# Mutating a nanobody against a VRR-NUC domain protein

The target is a VRR-NUC domain-containing protein from Thermaceae.

Target sequence: MPGAMDIHSFRRRLAEAMSEAEIQQGIVRYLRATGWVVLEIKGNARRGGTVFQTKGIPDLYAVRKGRSLWLEVKRPGQRPRPEQEALHERLRQEGCEVHVIDGVEALERLL

Starting nanobody, numbered sequentially along the chain: DVQLQASGGGSVQAGGSLRLSCVASQNPLFIVLVGWYRQVPGSQRERVALIYEYVTLYAGSVEGRFTISRDNAKNSIYLQMNNLKPEDSAVYYCRALSFRDYWGQGTQVTVSS

Predicted structure:
């Protein structure tokens, strides 16, 4: 297509249009509408607590019919931080599904 | 070349309604994102409403009052604006992101108290 932008420029335009939190909201809505139980992992320190103390925990945990997914949400073109990558790899070594996604289209390709 | 034509602006008293339309001159392929933005002179253009994939997003200041919609058969994007307030006064621009980043020329909305 004449005048078409490359994939890097396209992803940058998407990242400029929406925040990571807004992309996550869309993913959560889609998963719940399609029957998944979704746990949103917030950086909430409930009280010296262990919840969310582990660095690099993915943003979402989704479960449906025996399948579970750890999902890390990023703006298009962004990558997980090193502590996130380290934990993701460890979780995969234990047999978990861990995926980095930037929208519902990317999520649909997993399902 | 695809061009977006925004229309439907005008003057209205606070509490009134307007419906903005944005028509593509040709059918752009693979539209990923459509939206409405607004700008007052001297300020940055701000996002008002956006459709991306299966999700519709609104600026907090317009949620519950504005509704974005899309009619693919007519190559059109709409913004229904209800319960308008003076702070909604701005030039409104439509956007379609596909292989290229298309913007309309804008349509003025003026809300008087």
């Amino acid at each position: 297509m004449p005048g078409a932008m490359d994939i890097h420029s396209f992803r940058r335009r998407l990242a400029e249009a929406m925040s990571e939190a807004e992309i996550q909201q869309g993913i959560v809505r889609y998963l719940r509408a399609t029957g998944w139980v979704v746990l949103e992992i917030k950086g909430n320190a409930r009280r010296g607590g262990t919840v969310f103390q582990t660095k690099g925990i993915p943003d979402l945990y989704a479960v449906r019919k025996g399948r579970s997914l750890w999902l890390e949400v990023k703006r298009p073109g962004q990558r997980p931080r090193p502590e996130q990558e380290a934990l993701h790899e460890r979780l995969r070594q234990e047999g978990c599904e861990v995926h980095v996604i930037d929208g519902v289209e990317a999520l649909e390709r997993l399902l | 070349d695809v061009q977006l034509q925004a229309s439907g602006g005008g003057s209205v008293q606070a509490g009134g309604s307007l419906r903005l339309s944005c028509v593509a001159s040709q059918n752009p392929l693979f539209i990923v994102l459509v939206g409405w933005y607004r700008q007052v002179p001297g300020s940055q253009r701000e996002r008002v409403a956006l459709i991306y994939e299966y999700v519709t997003l609104y600026a907090g200041s317009v949620e519950g009052r504005f509704t974005i919609s899309r009619d693919n058969a007519k190559n059109s994007i709409y913004l229904q604006m209800n319960n308008l307030k003076p702070e909604d006064s701005a030039v409104y621009y439509c956007r379609a992101l596909s292989f290229r980043d298309y913007w309309g020329q804008g349509t003025q909305v003026t809300v008087s108290s």

Every structure here, and every gain, loss or tie in binding, is computed rather than measured.

## Leu97Arg

The nanobody's Leu97, in CDR3, packs against the target's Phe10, Arg13 and Leu14. With arginine there, predicted affinity is lower than for the starting design, which remains the incumbent. No reliable pose emerges. A positive charge probably suits neither the hydrophobic patch nor nearby Arg13.

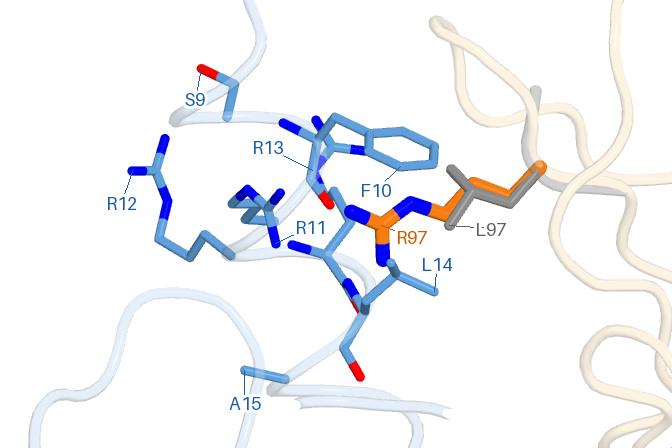
Leu97Arg overlaid on the earlier pose near target Phe10, Arg13 and Leu14, with the old side chain gray, the new orange and the target blue. Here and below, any dashes link polar atoms that lie close in one sampled model; only those that persist from model to model count as bonds in the text.

## Leu97Tyr

The same leucine becomes tyrosine. This design comes out behind in the prediction, again without a dependable pose. The ring may be too bulky for the space beside target Phe10 and Leu14.

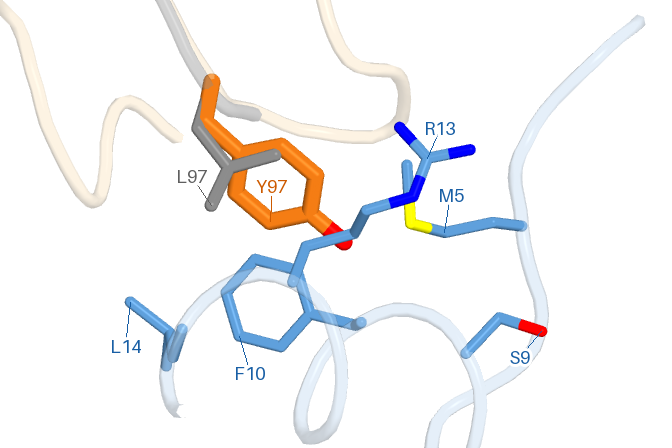
Leu97Tyr overlaid on the earlier pose near target Phe10, Arg13 and Leu14.

## Leu57Phe and Arg100Gly

Leu57 in CDR2 rests on target Met18 and Glu22, and Arg100 in CDR3 on target Gly3. Predicted affinity is higher, and the pair becomes the incumbent.

Phe57 keeps the leucine's partners and reaches Gln25, while Gly100 only grazes target Met5. The binder's Tyr52 gains target Ile23 and Gly26, although its Tyr54 leaves Tyr30 and Val104. The broader ring may help, but neither mutation can be credited alone.

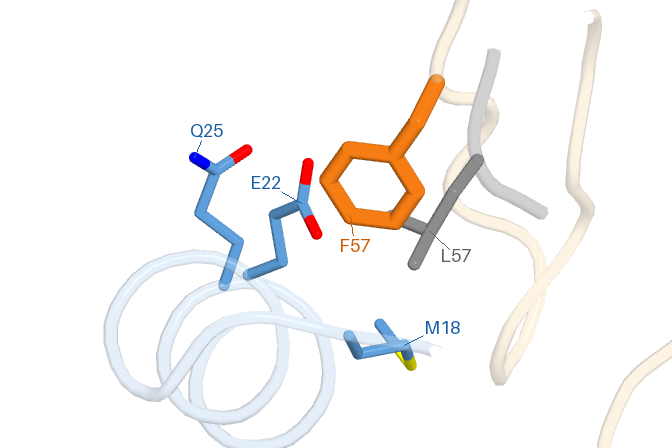
Leu57Phe with target Met18, Glu22 and Gln25.

## Val55Lys

In the incumbent, CDR2's Val55 lies against target Arg29. The lysine design is predicted to bind far more weakly and cannot be placed with confidence. A long, positive side chain plausibly crowds and repels that arginine.

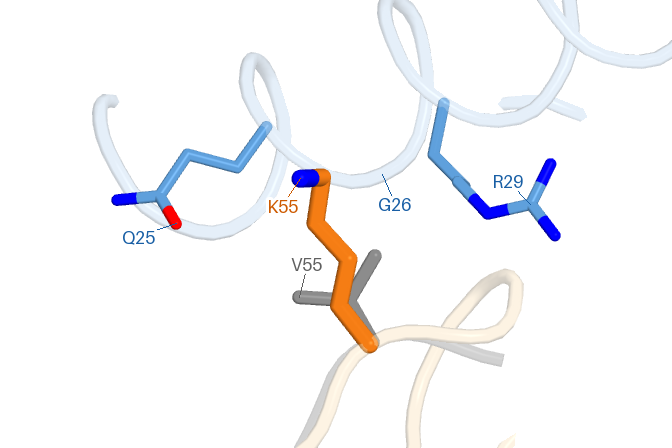
Val55Lys overlaid on the earlier pose near target Gln25, Gly26 and Arg29.

## Leu97Ile

Leu97, still touching target Phe10, Arg13 and Leu14, becomes its isomer. Predicted affinity is lower. Ile97 misses Leu14, and the backbone hydrogen bond between binder Phe99 and target Met5 disappears. Branching closer to the backbone may shift the loop, suggesting that shape matters alongside hydrophobicity.

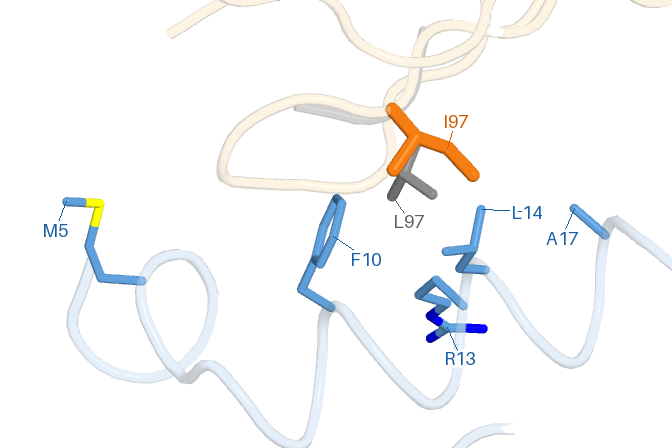
Leu97Ile with target Phe10, Arg13 and Leu14.

## Val32Pro and Gly100Leu

Val32 in CDR1 contacts target Phe10 and Glu105, while Gly100 brushes target Met5. The pair comes out behind in the prediction. Pro32 retains only Phe10, and Leu100 just skims Arg13. Elsewhere, binder Leu50 loses target Met18 and Leu97 loses Leu14. Either mutation could be loosening the fit.

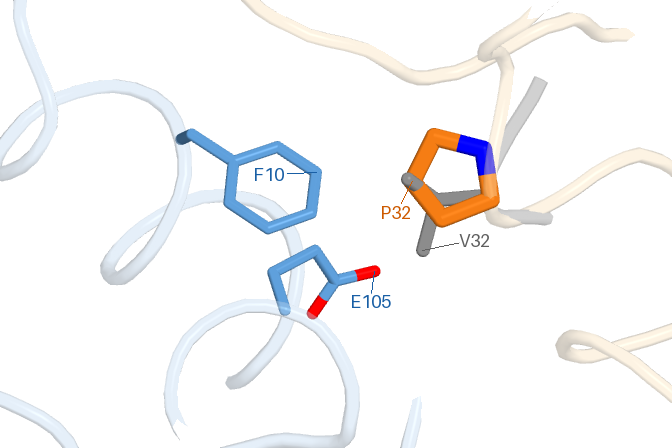
Val32Pro with target Phe10 and Glu105.

## Arg95Phe

Arg95 in CDR3 makes only glancing contact with target Arg13 and Ala17. With phenylalanine, predicted affinity is much lower, and no convincing pose is found. Such light contacts do not explain the drop; the arginine may support the nanobody's own loop.

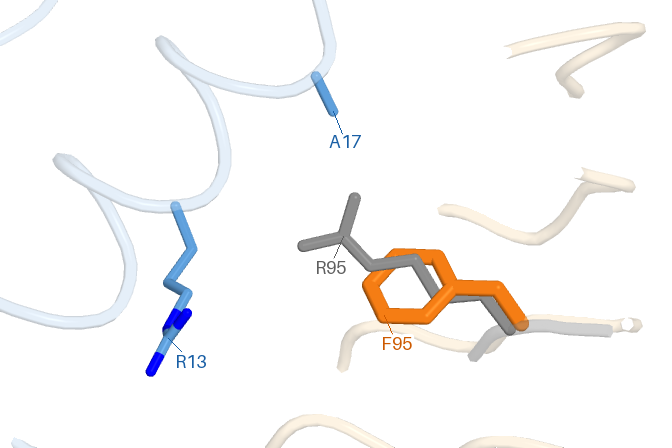
Arg95Phe with target Arg13 and Ala17.

## Glu53Trp

Glu53 in CDR2 packs on target Val104, close to the like charge of Glu105. The tryptophan design is predicted to bind more tightly and takes over as incumbent. Trp53 spans target Tyr30, Val104 and Glu108, though binder Tyr52 lets go of Ile23. The mutation probably both relieves repulsion and covers more nonpolar surface.

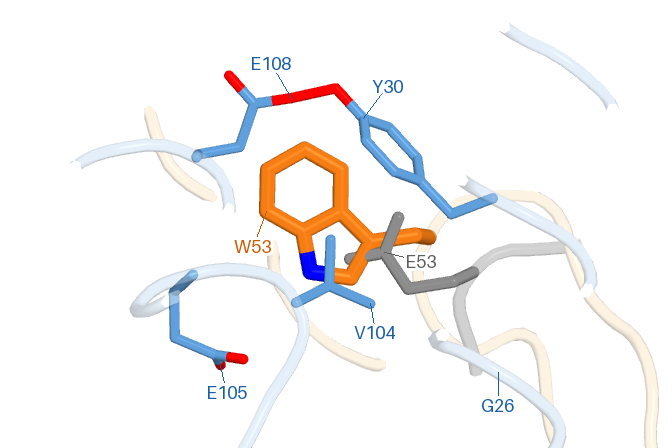
Glu53Trp with target Tyr30, Val104, Glu105 and Glu108.

## Tyr52Thr and Asp101Glu

CDR2's Tyr52 packs against target Leu14, Met18, Gly26 and Val104, and hydrogen-bonds to Glu105 and the Val104 backbone. CDR3's Asp101 forms a salt bridge with target Arg13.

The design falls far behind in the prediction, with no trustworthy pose. Threonine is probably too short to replace the ring, but the longer acid might also disturb the salt bridge.

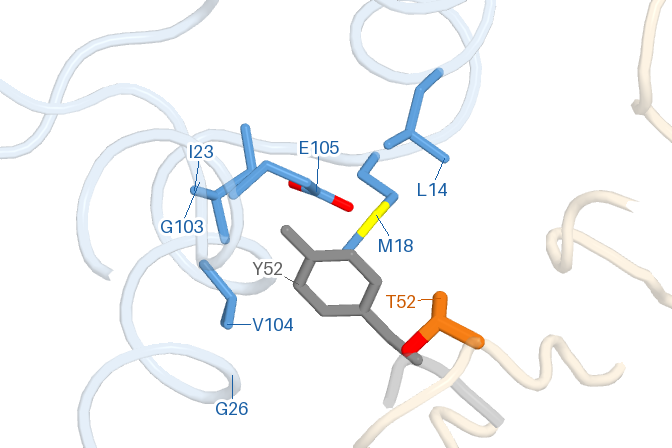
Tyr52Thr with target Leu14, Met18, Gly26, Val104 and Glu105.

## Leu50Met

Leu50 in CDR2 lies just within reach of target Ala17 and Met18. With methionine, predicted affinity is essentially unchanged, so the incumbent stays. Met50 packs on Met18, but that closer contact apparently adds little.

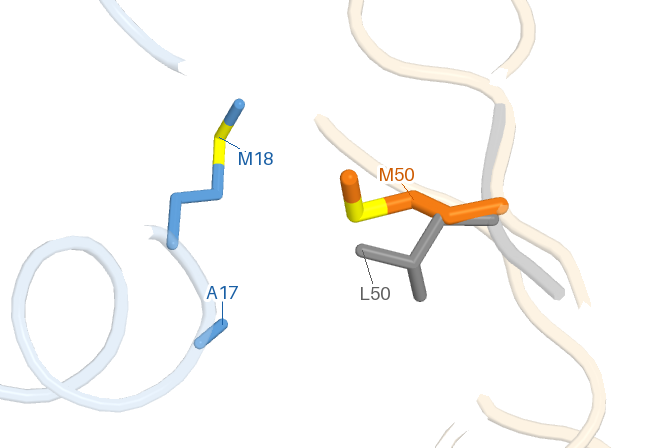
Leu50Met with target Ala17 and Met18.

## Val32Trp and Leu50Tyr

Val32 sits against target Phe10, and Leu50 grazes Ala17 and Met18. With both made aromatic, the nanobody is predicted to bind far more weakly. Its placement is uncertain, and either ring could be overfilling its space.

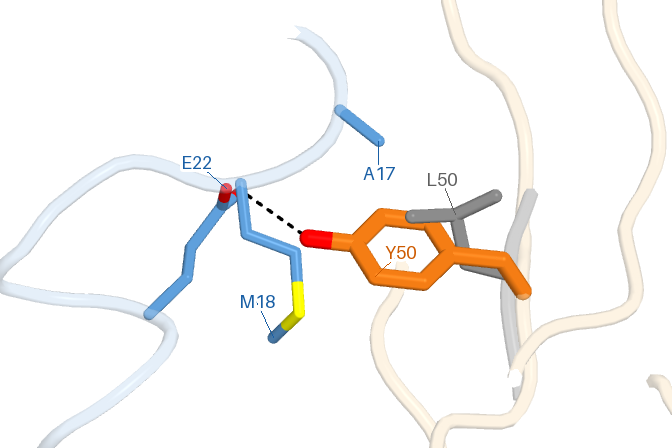
Leu50Tyr with target Ala17, Met18 and Glu22.

## Leu97Glu and Phe99Leu

Leu97 now touches target Phe10 and Arg13, while Phe99 in CDR3 hydrogen-bonds to target Met5, backbone to backbone. Predicted affinity is far lower, and no firm pose results. Burying a charge beside Phe10 could cost more than attraction to Arg13 repays, though Leu99 may share the blame.

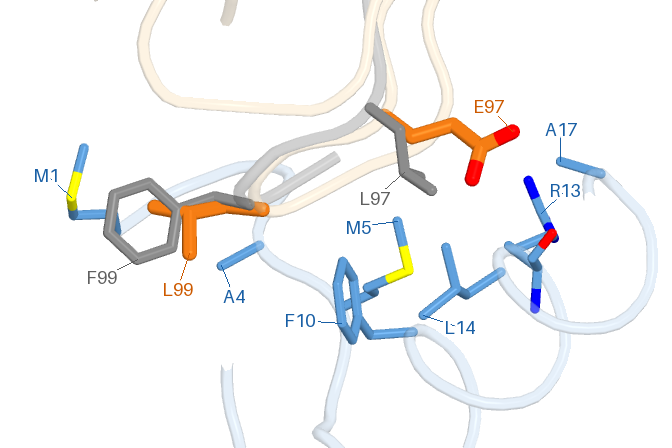
Leu97Glu and Phe99Leu overlaid on the earlier pose near target Met5, Phe10 and Arg13.

## Phe57Trp and Arg95Trp

Phe57 covers target Met18, Glu22 and Gln25, while Arg95 skims Arg13 and Ala17. This design comes out far behind in the prediction and lacks a reliable pose. The result echoes Arg95Phe, suggesting that position 95 tolerates rings poorly; Trp57 cannot be judged separately.

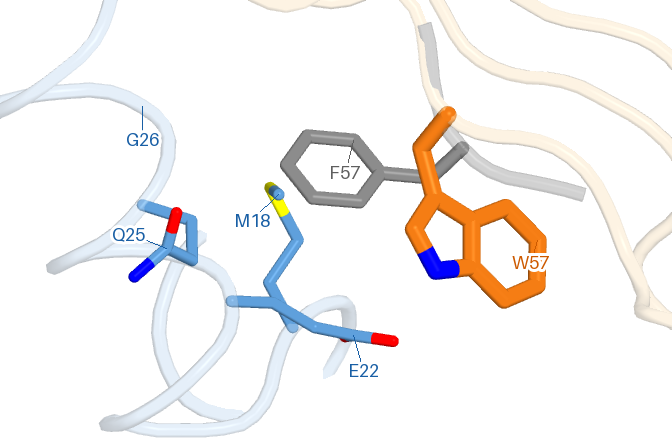
Phe57Trp with target Met18, Glu22 and Gln25.

## Val32Pro

Val32, resting on target Phe10, now becomes proline with no accompanying mutation. Predicted affinity is higher, making this the incumbent. Pro32 keeps Phe10, and binder Tyr52 adds packing against target Glu105. Proline may stiffen CDR1 in a useful shape. This points toward Leu100 as the earlier pair's problem, although that design also lacked Trp53.

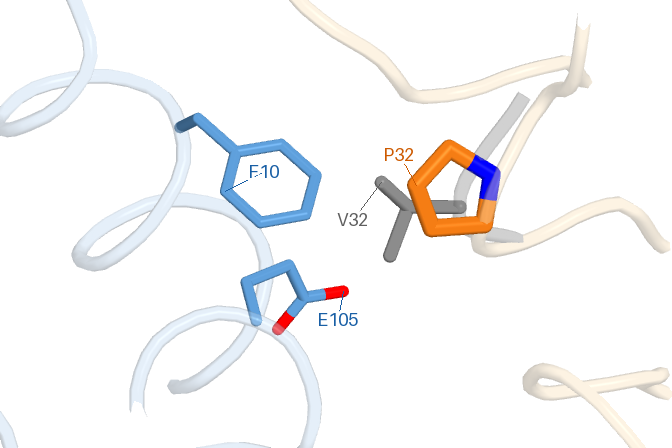
Val32Pro with target Phe10 and Glu105.

## Val55Ala

Val55, against target Arg29, shrinks to alanine. The design comes out ahead in the prediction and is carried forward. Ala55 still meets Arg29, while binder Leu33 loses target Met18. The contacts offer no clear explanation, but a smaller side chain may let CDR2 settle against the helix.

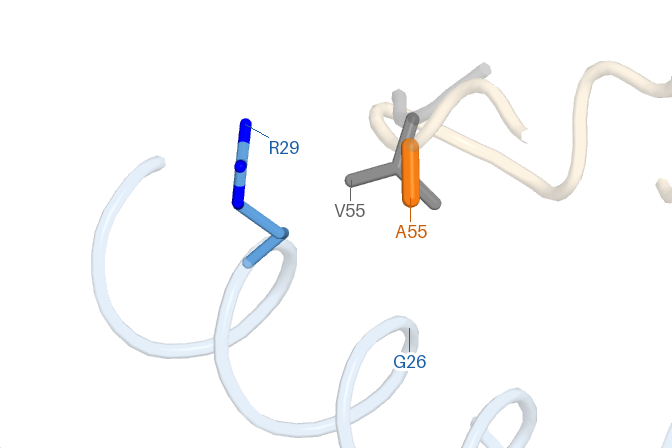
Val55Ala with target Gly26 and Arg29.

## Pro28Ile and Trp53Glu

Pro28 in CDR1 has no lasting target contact. Trp53 packs on target Tyr30, Val104 and Glu108 and hydrogen-bonds to Glu105. The pair is predicted to bind more weakly.

Ile28 also stays clear of the target. Glu53 keeps only Val104 and sits near the like-charged Glu108, while binder Tyr52 loses Glu105. Despite new contacts elsewhere, restoring the acid is the likelier cause, consistent with Glu53Trp.

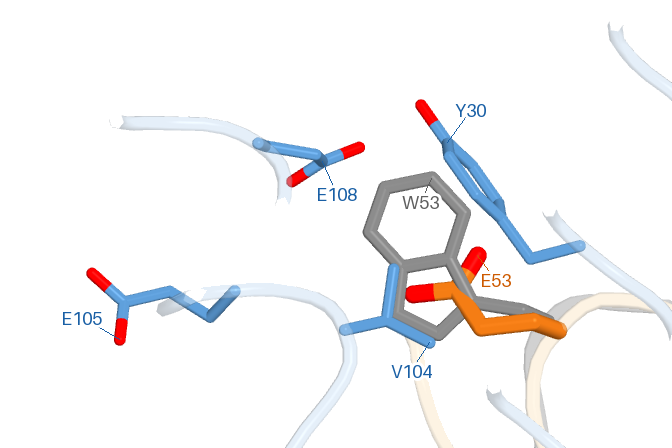
Trp53Glu with target Tyr30, Val104, Glu105 and Glu108.

## Trp53Ile and Gly100Ile

Trp53 again starts against target Tyr30, Val104, Glu105 and Glu108, and Gly100 at the edge of Met5. Predicted affinity is lower. Ile53 holds Tyr30 and Val104 but neither glutamate, Ile100 meets target Gly3 and Ala4, and binder Phe57 loses Met18. Isoleucine lacks tryptophan's reach and hydrogen-bond donor, although bulk at 100 may also hurt.

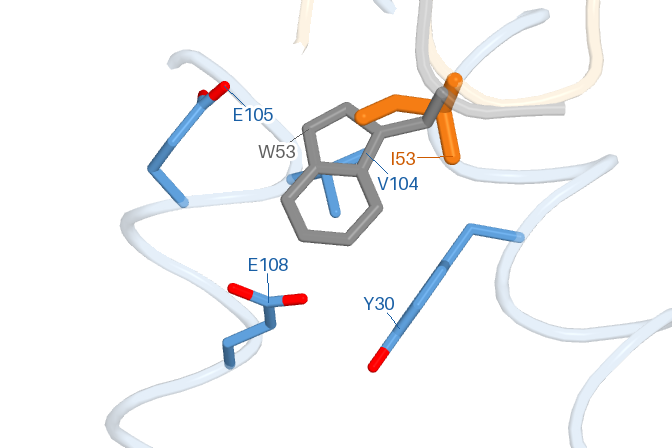
Trp53Ile with target Tyr30, Val104, Glu105 and Glu108.

## Leu50Tyr and Tyr102Arg

Leu50 brushes target Ala17 and Met18, whereas CDR3's Tyr102 makes no persistent contact. The design comes out behind in the prediction. Tyr50 packs on Met18 and hydrogen-bonds to target Glu22, and Arg102 stays off the target. These added contacts leave the loss unexplained, and either mutation could be responsible.

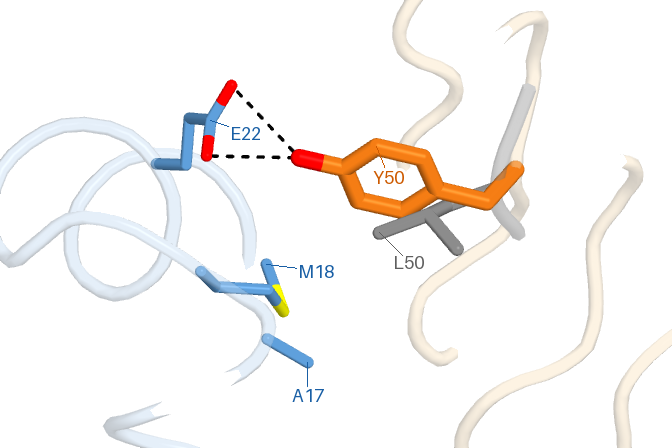
Leu50Tyr with target Ala17, Met18 and Glu22.

## Ala55Ser

Ala55, packed against target Arg29, gains a hydroxyl. The prediction is about level, and alanine is retained. Ser55 lightly touches Gln25, Gly26 and Arg29, and binder Leu33 regains target Met18. Small size seems to matter more here than polarity.

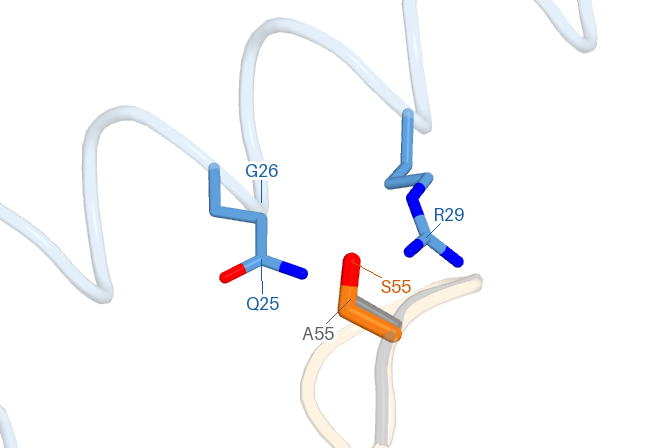
Ala55Ser with target Gln25, Gly26 and Arg29.

## The best design and what the target wants

The best design carries Val32Pro, Glu53Trp, Val55Ala, Leu57Phe and Arg100Gly. Its predicted affinity is far higher than the starting nanobody's, and its interface is modelled with confidence.

Final sequence: DVQLQASGGGSVQAGGSLRLSCVASQNPLFIPLVGWYRQVPGSQRERVALIYWYATFYAGSVEGRFTISRDNAKNSIYLQMNNLKPEDSAVYYCRALSFGDYWGQGTQVTVSS

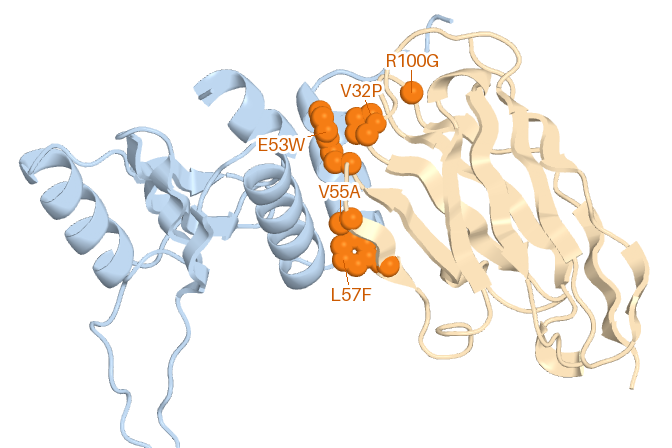
The final complex, with the target pale blue, the binder pale orange and side chains that differ from the start as orange spheres.

In CDR2, the predictions favor aromatic side chains: Tyr52 between target Leu14, Met18 and Val104, Trp53 across Tyr30, Val104 and Glu108, and Phe57 over Met18, Glu22 and Gln25. Tyr52 and Trp53 also hydrogen-bond to target Glu105. Position 55, facing target Arg29, does best with a small residue such as alanine or serine.

Against target Phe10, the predictions favor the binder's Pro32 and Leu97. Polar anchors complete the modelled interface: framework Arg47 pairs with target Glu22, Asp101 with target Arg13, and the Phe99 backbone with target Met5. Arg95 is worth keeping despite its proximity to Arg13.

The predictions disfavor an acid at 53, lysine at 55, rings at 95, and charge, extra bulk or altered branching at 97. Tyrosine at 50 and bulky hydrophobic residues at 100 also look unpromising, though they appear only alongside other mutations.